# Side-chain changes in a nanobody against glutaredoxin

The target was glutaredoxin from Rhodospirillales, possibly a single domain of the protein: MKVEIYTKETCMFCHKAKAWFAEHNIPYEEKDVGTTAAFSAMQERVPGAKTVPQILIDGHVIGGWDNLSAYAEPILKKLRTAYPA

The starting nanobody, numbered sequentially along its chain, was: EVQLVESGGGLVQAGGSLRLSCAASGSISNYINLGWYRQAPGKQRVVVASIDGFGNTQYSNSVKGRFTISRDNAKNTVYLQMNSLKPEDTAVYYCWLLDKDLDSYWGQGTQVTVSS

All structures and binding outcomes described here were estimated by computation, and none has been measured.

## L98V + L102W

The first mutant altered two CDR3 leucines: Leu98, which lay against the target's His60, and Leu102, which lay against its Ile57 and Lys78. In the prediction, L98V + L102W rendered the binder less sticky than the starting design. No reliable binding arrangement emerged, perhaps because tryptophan was too bulky for the space leucine had filled.

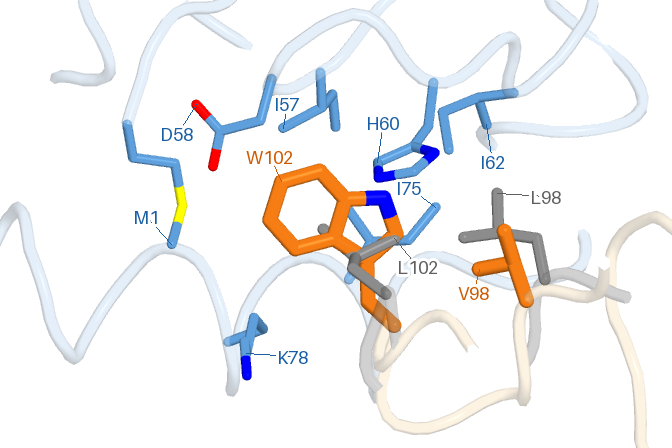
L102W and L98V near the target's Ile57, His60 and Lys78, with old side chains in gray, new ones in orange and target residues in blue. Throughout, dashed lines are the polar contacts of just the one model drawn; the discussion ignores those that don't recur across predictions.

## F54H + S104T

Phe54 in CDR2 rested on the target's helical Asp66, Asn67 and Ala70, while Ser104 in CDR3 grazed its His60. From what the model said, F54H + S104T likely diminished binding. The complex became uncertain, possibly because polar histidine covered the helix less well than a phenyl ring.

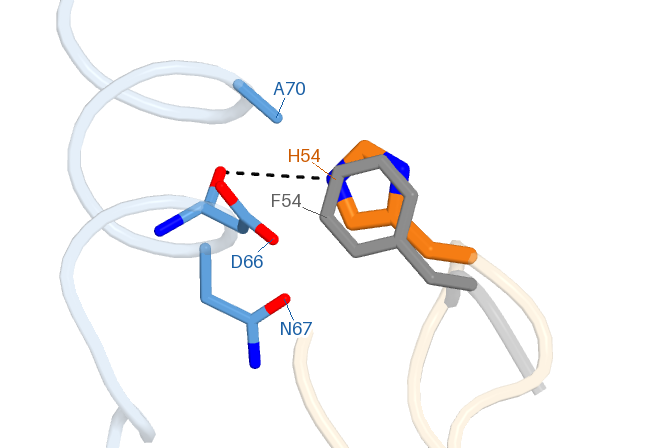
F54H beside the target's Asp66, Asn67 and Ala70.

## N33V + K100Y

Asn33 in CDR1 hydrogen-bonded to the backbone of the target's Val61, and Lys100 in CDR3 leaned on its Pro74. With N33V + K100Y, the binder was predicted to bind less readily, and it could not be placed with confidence. A valine side chain cannot form that hydrogen bond, although the large tyrosine may also have contributed.

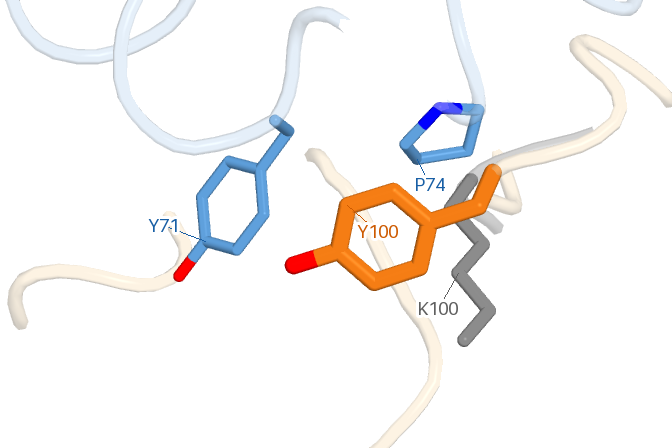
K100Y with the target's Tyr71 and Pro74.

## D101L + D103E

In CDR3, Asp101 brushed the target's Lys78, and Asp103 formed a salt bridge with it. D101L + D103E left the modelled binder about as sticky as before, so the starting design was retained. Glu103 preserved the bridge, and Leu101 only skimmed the target's Pro74 and Lys78, which may explain the unchanged outcome.

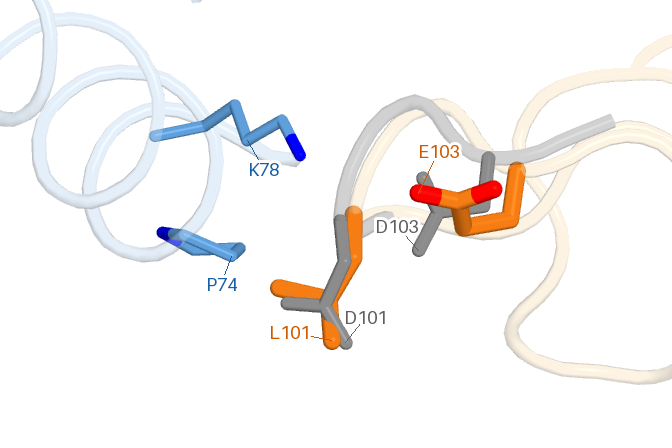
D101L and D103E near the target's Pro74 and Lys78.

## S29N + F54L + L98A

Ser29 in CDR1 had no consistent contact, whereas Phe54 covered the target's Asp66, Asn67 and Ala70, and Leu98 met its His60. According to the model, S29N + F54L + L98A likely weakened binding. No dependable complex was obtained. Shrinking two packing residues at once may have removed too much nonpolar surface.

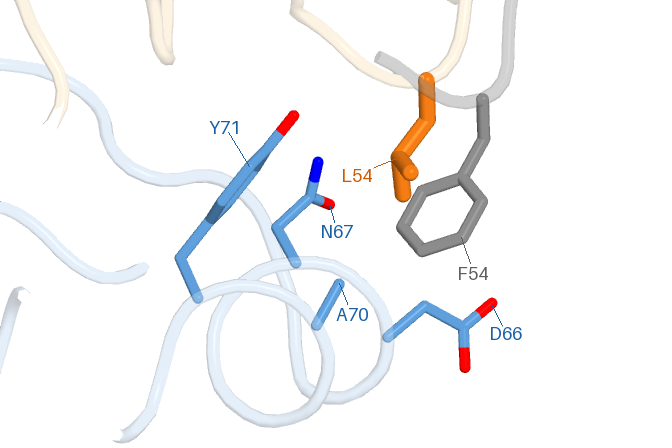
F54L with the target's Asp66, Asn67, Ala70 and Tyr71.

## I32R + Q58G

Ile32 in CDR1 nestled against the target's Ile62, Tyr71 and Ile75. Gln58 in CDR2 lightly touched the target's Val46, Pro47, Ala49 and Gln54. Carrying I32R + Q58G, the binder was expected to bind less readily, and its position was unresolved. Arginine probably brought an unwelcome charge into a hydrophobic patch, while glycine may have loosened CDR2.

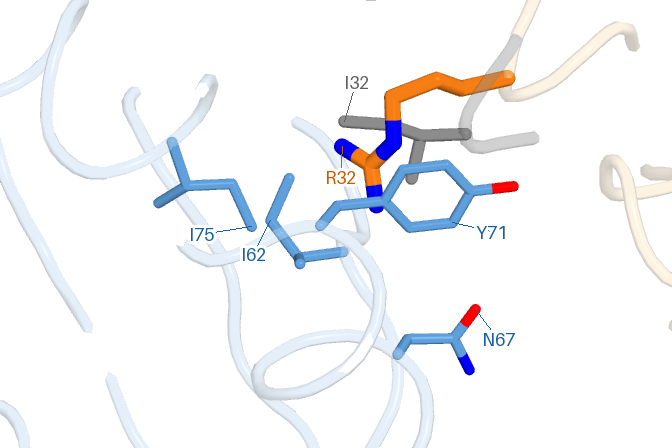
I32R among the target's Ile62, Asn67, Tyr71 and Ile75.

## Y31W + L102D

Tyr31 in CDR1 hydrogen-bonded through its backbone to the target's Tyr71, and Leu102 lay against the target's Ile57 and Lys78. Y31W + L102D rendered the binder far less sticky in the prediction, with no trustworthy arrangement. Tryptophan could in principle keep a backbone bond, so the likelier cause was a charged aspartate beside the target's nonpolar Ile57.

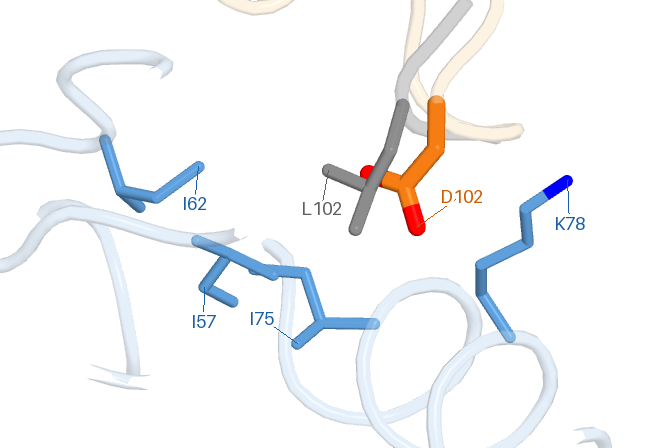
L102D, laid onto the earlier design's pose, with the target's Ile57, Ile62, Ile75 and Lys78.

## I32P + Y59I

Ile32 occupied the target's Ile62, Tyr71 and Ile75 patch, and Tyr59 in CDR2 shared a backbone hydrogen bond with the target's Gly48. The model indicated that I32P + Y59I likely diminished binding, and it did not settle on a complex. Proline may have distorted CDR1 and filled the patch poorly. The starting design remained the best design so far.

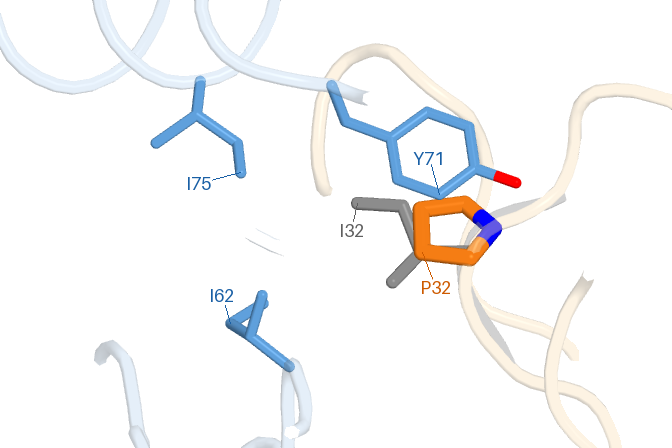
I32P facing the target's Ile62, Tyr71 and Ile75.

## F54L + K100P

Phe54 sat on the target's Asp66, Asn67 and Ala70, and Lys100 on its Pro74. With F54L + K100P, the binder was predicted to bind more readily, and this mutant became the best design so far.

Leu54 kept the target's Asp66 and Asn67 but lost Ala70, and Pro100 still met its Pro74. The salt bridge from Asp103 to the target's Lys78 disappeared. These contacts did not explain the gain, though proline may have stiffened CDR3 in a useful shape. Leucine was evidently acceptable at position 54 here, shifting suspicion for the earlier three-change mutant toward L98A or S29N.

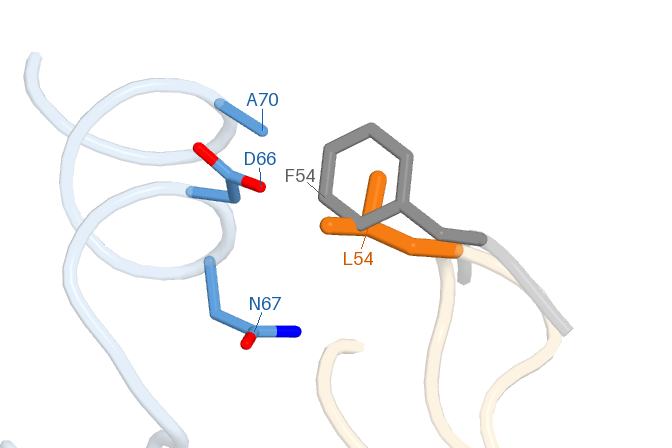
F54L against the target's Asp66, Asn67 and Ala70.

## Y31G + Y59E

Tyr31 still made its backbone bond to the target's Tyr71, while Tyr59 now only skirted the target's Pro47 and Gly48. Y31G + Y59E made the modelled binder neither appreciably more nor less sticky than the best design so far, and was set aside. Gly31 retained the bond and Glu59 grazed the target's Gly48, suggesting that neither aromatic ring had contributed much.

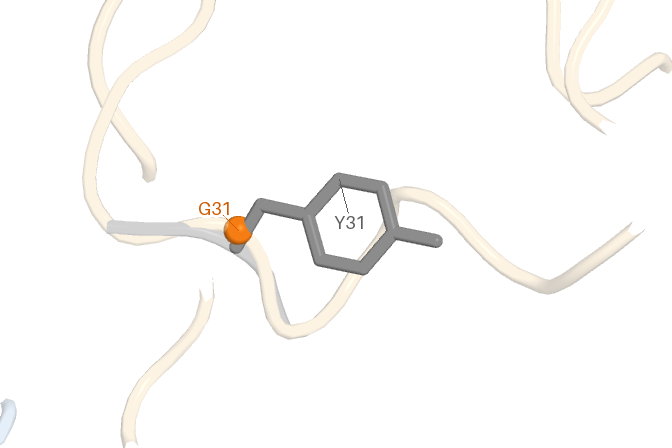
Y31G, with no target residue close enough to be drawn.

## Y31F + N56K + L98V

Tyr31 bonded to the target's Tyr71 through its backbone, Asn56 in CDR2 brushed the target's Asn67, and Leu98 lay on its His60. From what the model said, Y31F + N56K + L98V likely had little effect on binding, and the changes were not kept.

Phe31 and Val98 preserved the old contacts. Lys56 added a salt bridge to the target's Asp66 and a hydrogen bond to its Asn67 without net benefit, perhaps because such bonds compete with water. The tolerance of Val98 pointed toward L102W as the problem in the first mutant.

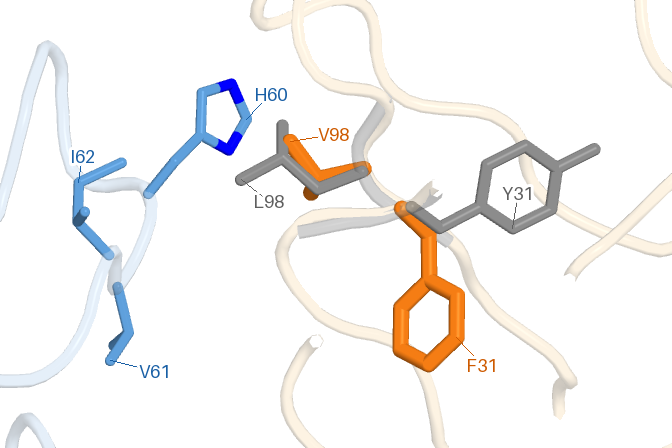
L98V and Y31F, shown with the target's His60, Val61 and Ile62.

## L54H + Q58E

Leu54 rested on the target's Asp66 and Asn67, and Gln58 grazed its Val46, Pro47, Ala49 and Gln54. Bearing L54H + Q58E, the binder was expected to bind far less readily, and no credible complex was found. Histidine at position 54 had again accompanied a decline, consistent with a preference for nonpolar residues, although the new charge at position 58 could have shared responsibility.

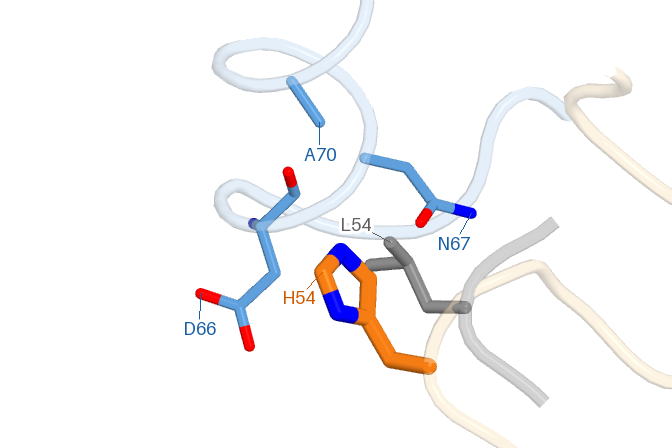
L54H next to the target's Asp66, Asn67 and Ala70.

## L34M + Q58R

Leu34 in CDR1 had no persistent contact, and Gln58 only skimmed the target's loop around Pro47 and its nearby Gln54. L34M + Q58R rendered the binder far stickier in the prediction, giving a new best design so far.

Arg58 lay against the target's Gly48, while Met34 made no steady contact. The long arginine side chain plausibly fitted along the loop where glutamine had hardly engaged it. An internal effect of methionine on the nanobody could not be excluded.

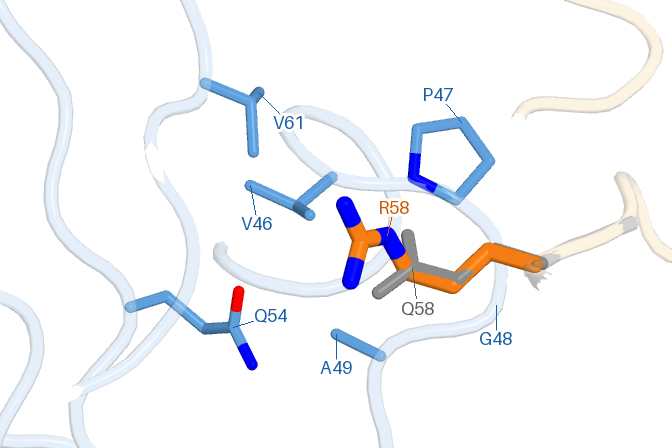
Q58R with the target's Val46, Pro47, Gly48, Ala49, Gln54 and Val61.

## L54F + Y59W

Leu54 contacted the target's Asp66 and Asn67, and Tyr59 lightly touched its Pro47 and Gly48. According to the model, L54F + Y59W likely diminished binding, so the pair was discarded.

Phe54 regained the target's Ala70, Trp59 made a backbone hydrogen bond with its Gly48, and Pro100 reached its Tyr71. These added contacts did not account for the decline, though bulky tryptophan might have strained CDR2.

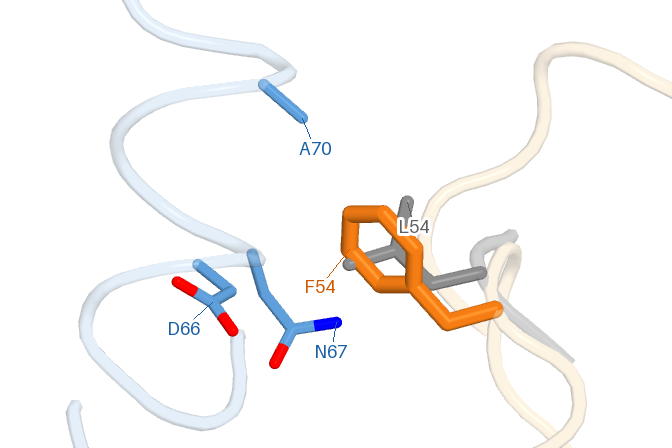
L54F alongside the target's Asp66, Asn67 and Ala70.

## N30K + D101L

Asn30 in CDR1 grazed the target's Tyr71, and Asp101 its Lys78. With N30K + D101L, the binder was predicted to bind more readily, and the mutant became the best design so far.

Lys30 remained peripheral, but Leu101 settled onto the target's Pro74, a suitable nonpolar partner. D101L had earlier made only glancing contact in a mutant with no predicted gain. The neighbouring Pro100 may now have positioned it better, although N30K could also have helped.

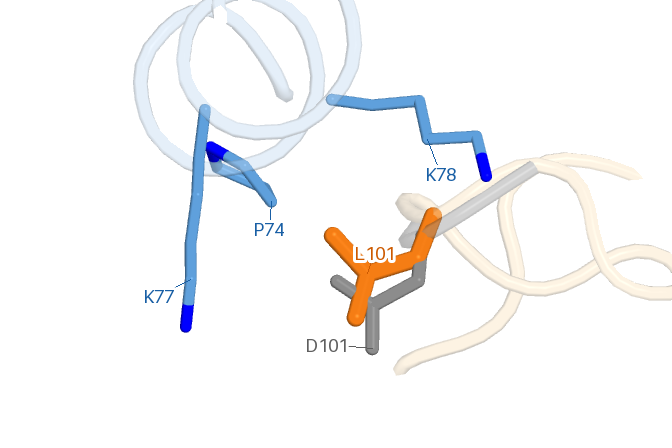
D101L near the target's Pro74, Lys77 and Lys78.

## G53S + L54F + S104K

Gly53 in CDR2 brushed the target's Tyr71, Leu54 lay on its Asp66 and Asn67, and Ser104 skimmed its His60. G53S + L54F + S104K made the modelled binder stickier, and all three changes were kept.

Ser53 both packed against and hydrogen-bonded to the target's Tyr71, Phe54 recovered its Ala70, and Lys104 lay against its His60. Elsewhere, Arg58 gained a hydrogen bond to the target's Gln54, while framework Val47 lost contact with its Pro47. Since L54F had also appeared in a less favored mutant, the gain may have come from the fuller contacts at positions 53 and 104.

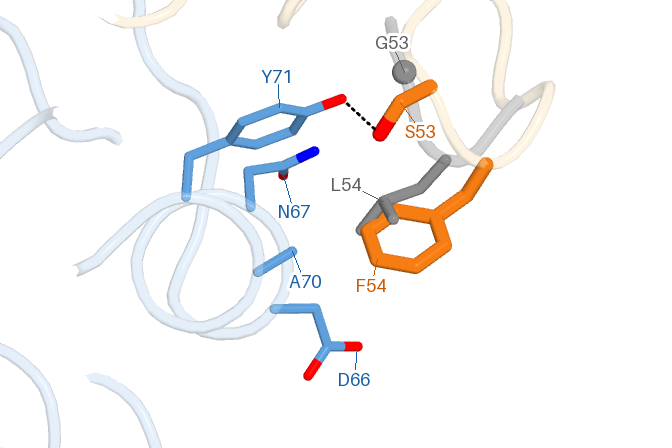
L54F and G53S with the target's Asp66, Asn67, Ala70 and Tyr71.

## The resulting design

This last mutant was the best overall, with a confidently modelled interface and far better predicted binding than the starting design. It carried N30K + L34M + G53S + Q58R + K100P + D101L + S104K, and position 54 had returned to phenylalanine.

Its sequence was: EVQLVESGGGLVQAGGSLRLSCAASGSISKYINMGWYRQAPGKQRVVVASIDSFGNTRYSNSVKGRFTISRDNAKNTVYLQMNSLKPEDTAVYYCWLLDPLLDKYWGQGTQVTVSS

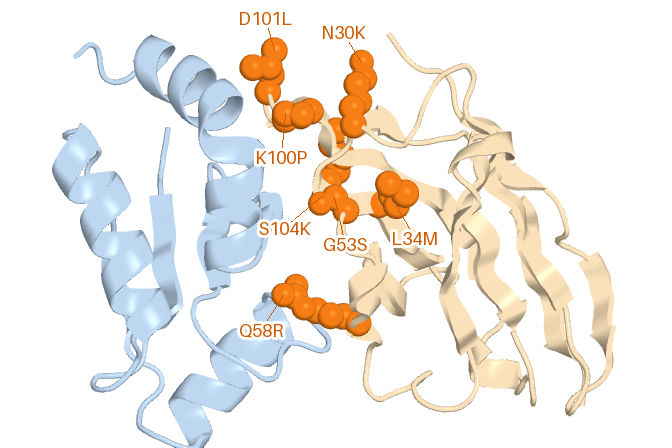
The whole final complex, with the target in pale blue, the binder in pale orange and side chains that differ from the start as orange spheres.

## What the target asked of a binder

Because every mutant combined changes, preferences at single positions remained inferences. The predictions favored nonpolar coverage of the target's helical face: Ile32 against Tyr71 and Ile75, phenylalanine or leucine at position 54 against Asp66 and Asn67, and Pro100 with Leu101 against Pro74. They also favored Leu102 against the target's Ile57 and Lys78, and leucine or valine at position 98, joined by Lys104, against its His60.

Among polar contacts, the favored design held Asn33 on the backbone of the target's Val61, Asp52 on its Asn67, small Ser53 on its Tyr71, and long Arg58 along its Gly48 and Gln54. Position 31 bonded through its backbone and accepted tyrosine, phenylalanine or glycine. Salt bridges appeared dispensable, and the proximity of framework Lys64 to the target's like-charged Lys50 went untested.

The predictions disfavored mutants with arginine or proline at binder position 32, valine at 33, histidine at 54, glycine or glutamate at 58, isoleucine or tryptophan at 59, alanine at 98, and tryptophan or aspartate at 102. Overall, they favored preserving the hydrophobic core while turning glancing contacts around it into close ones.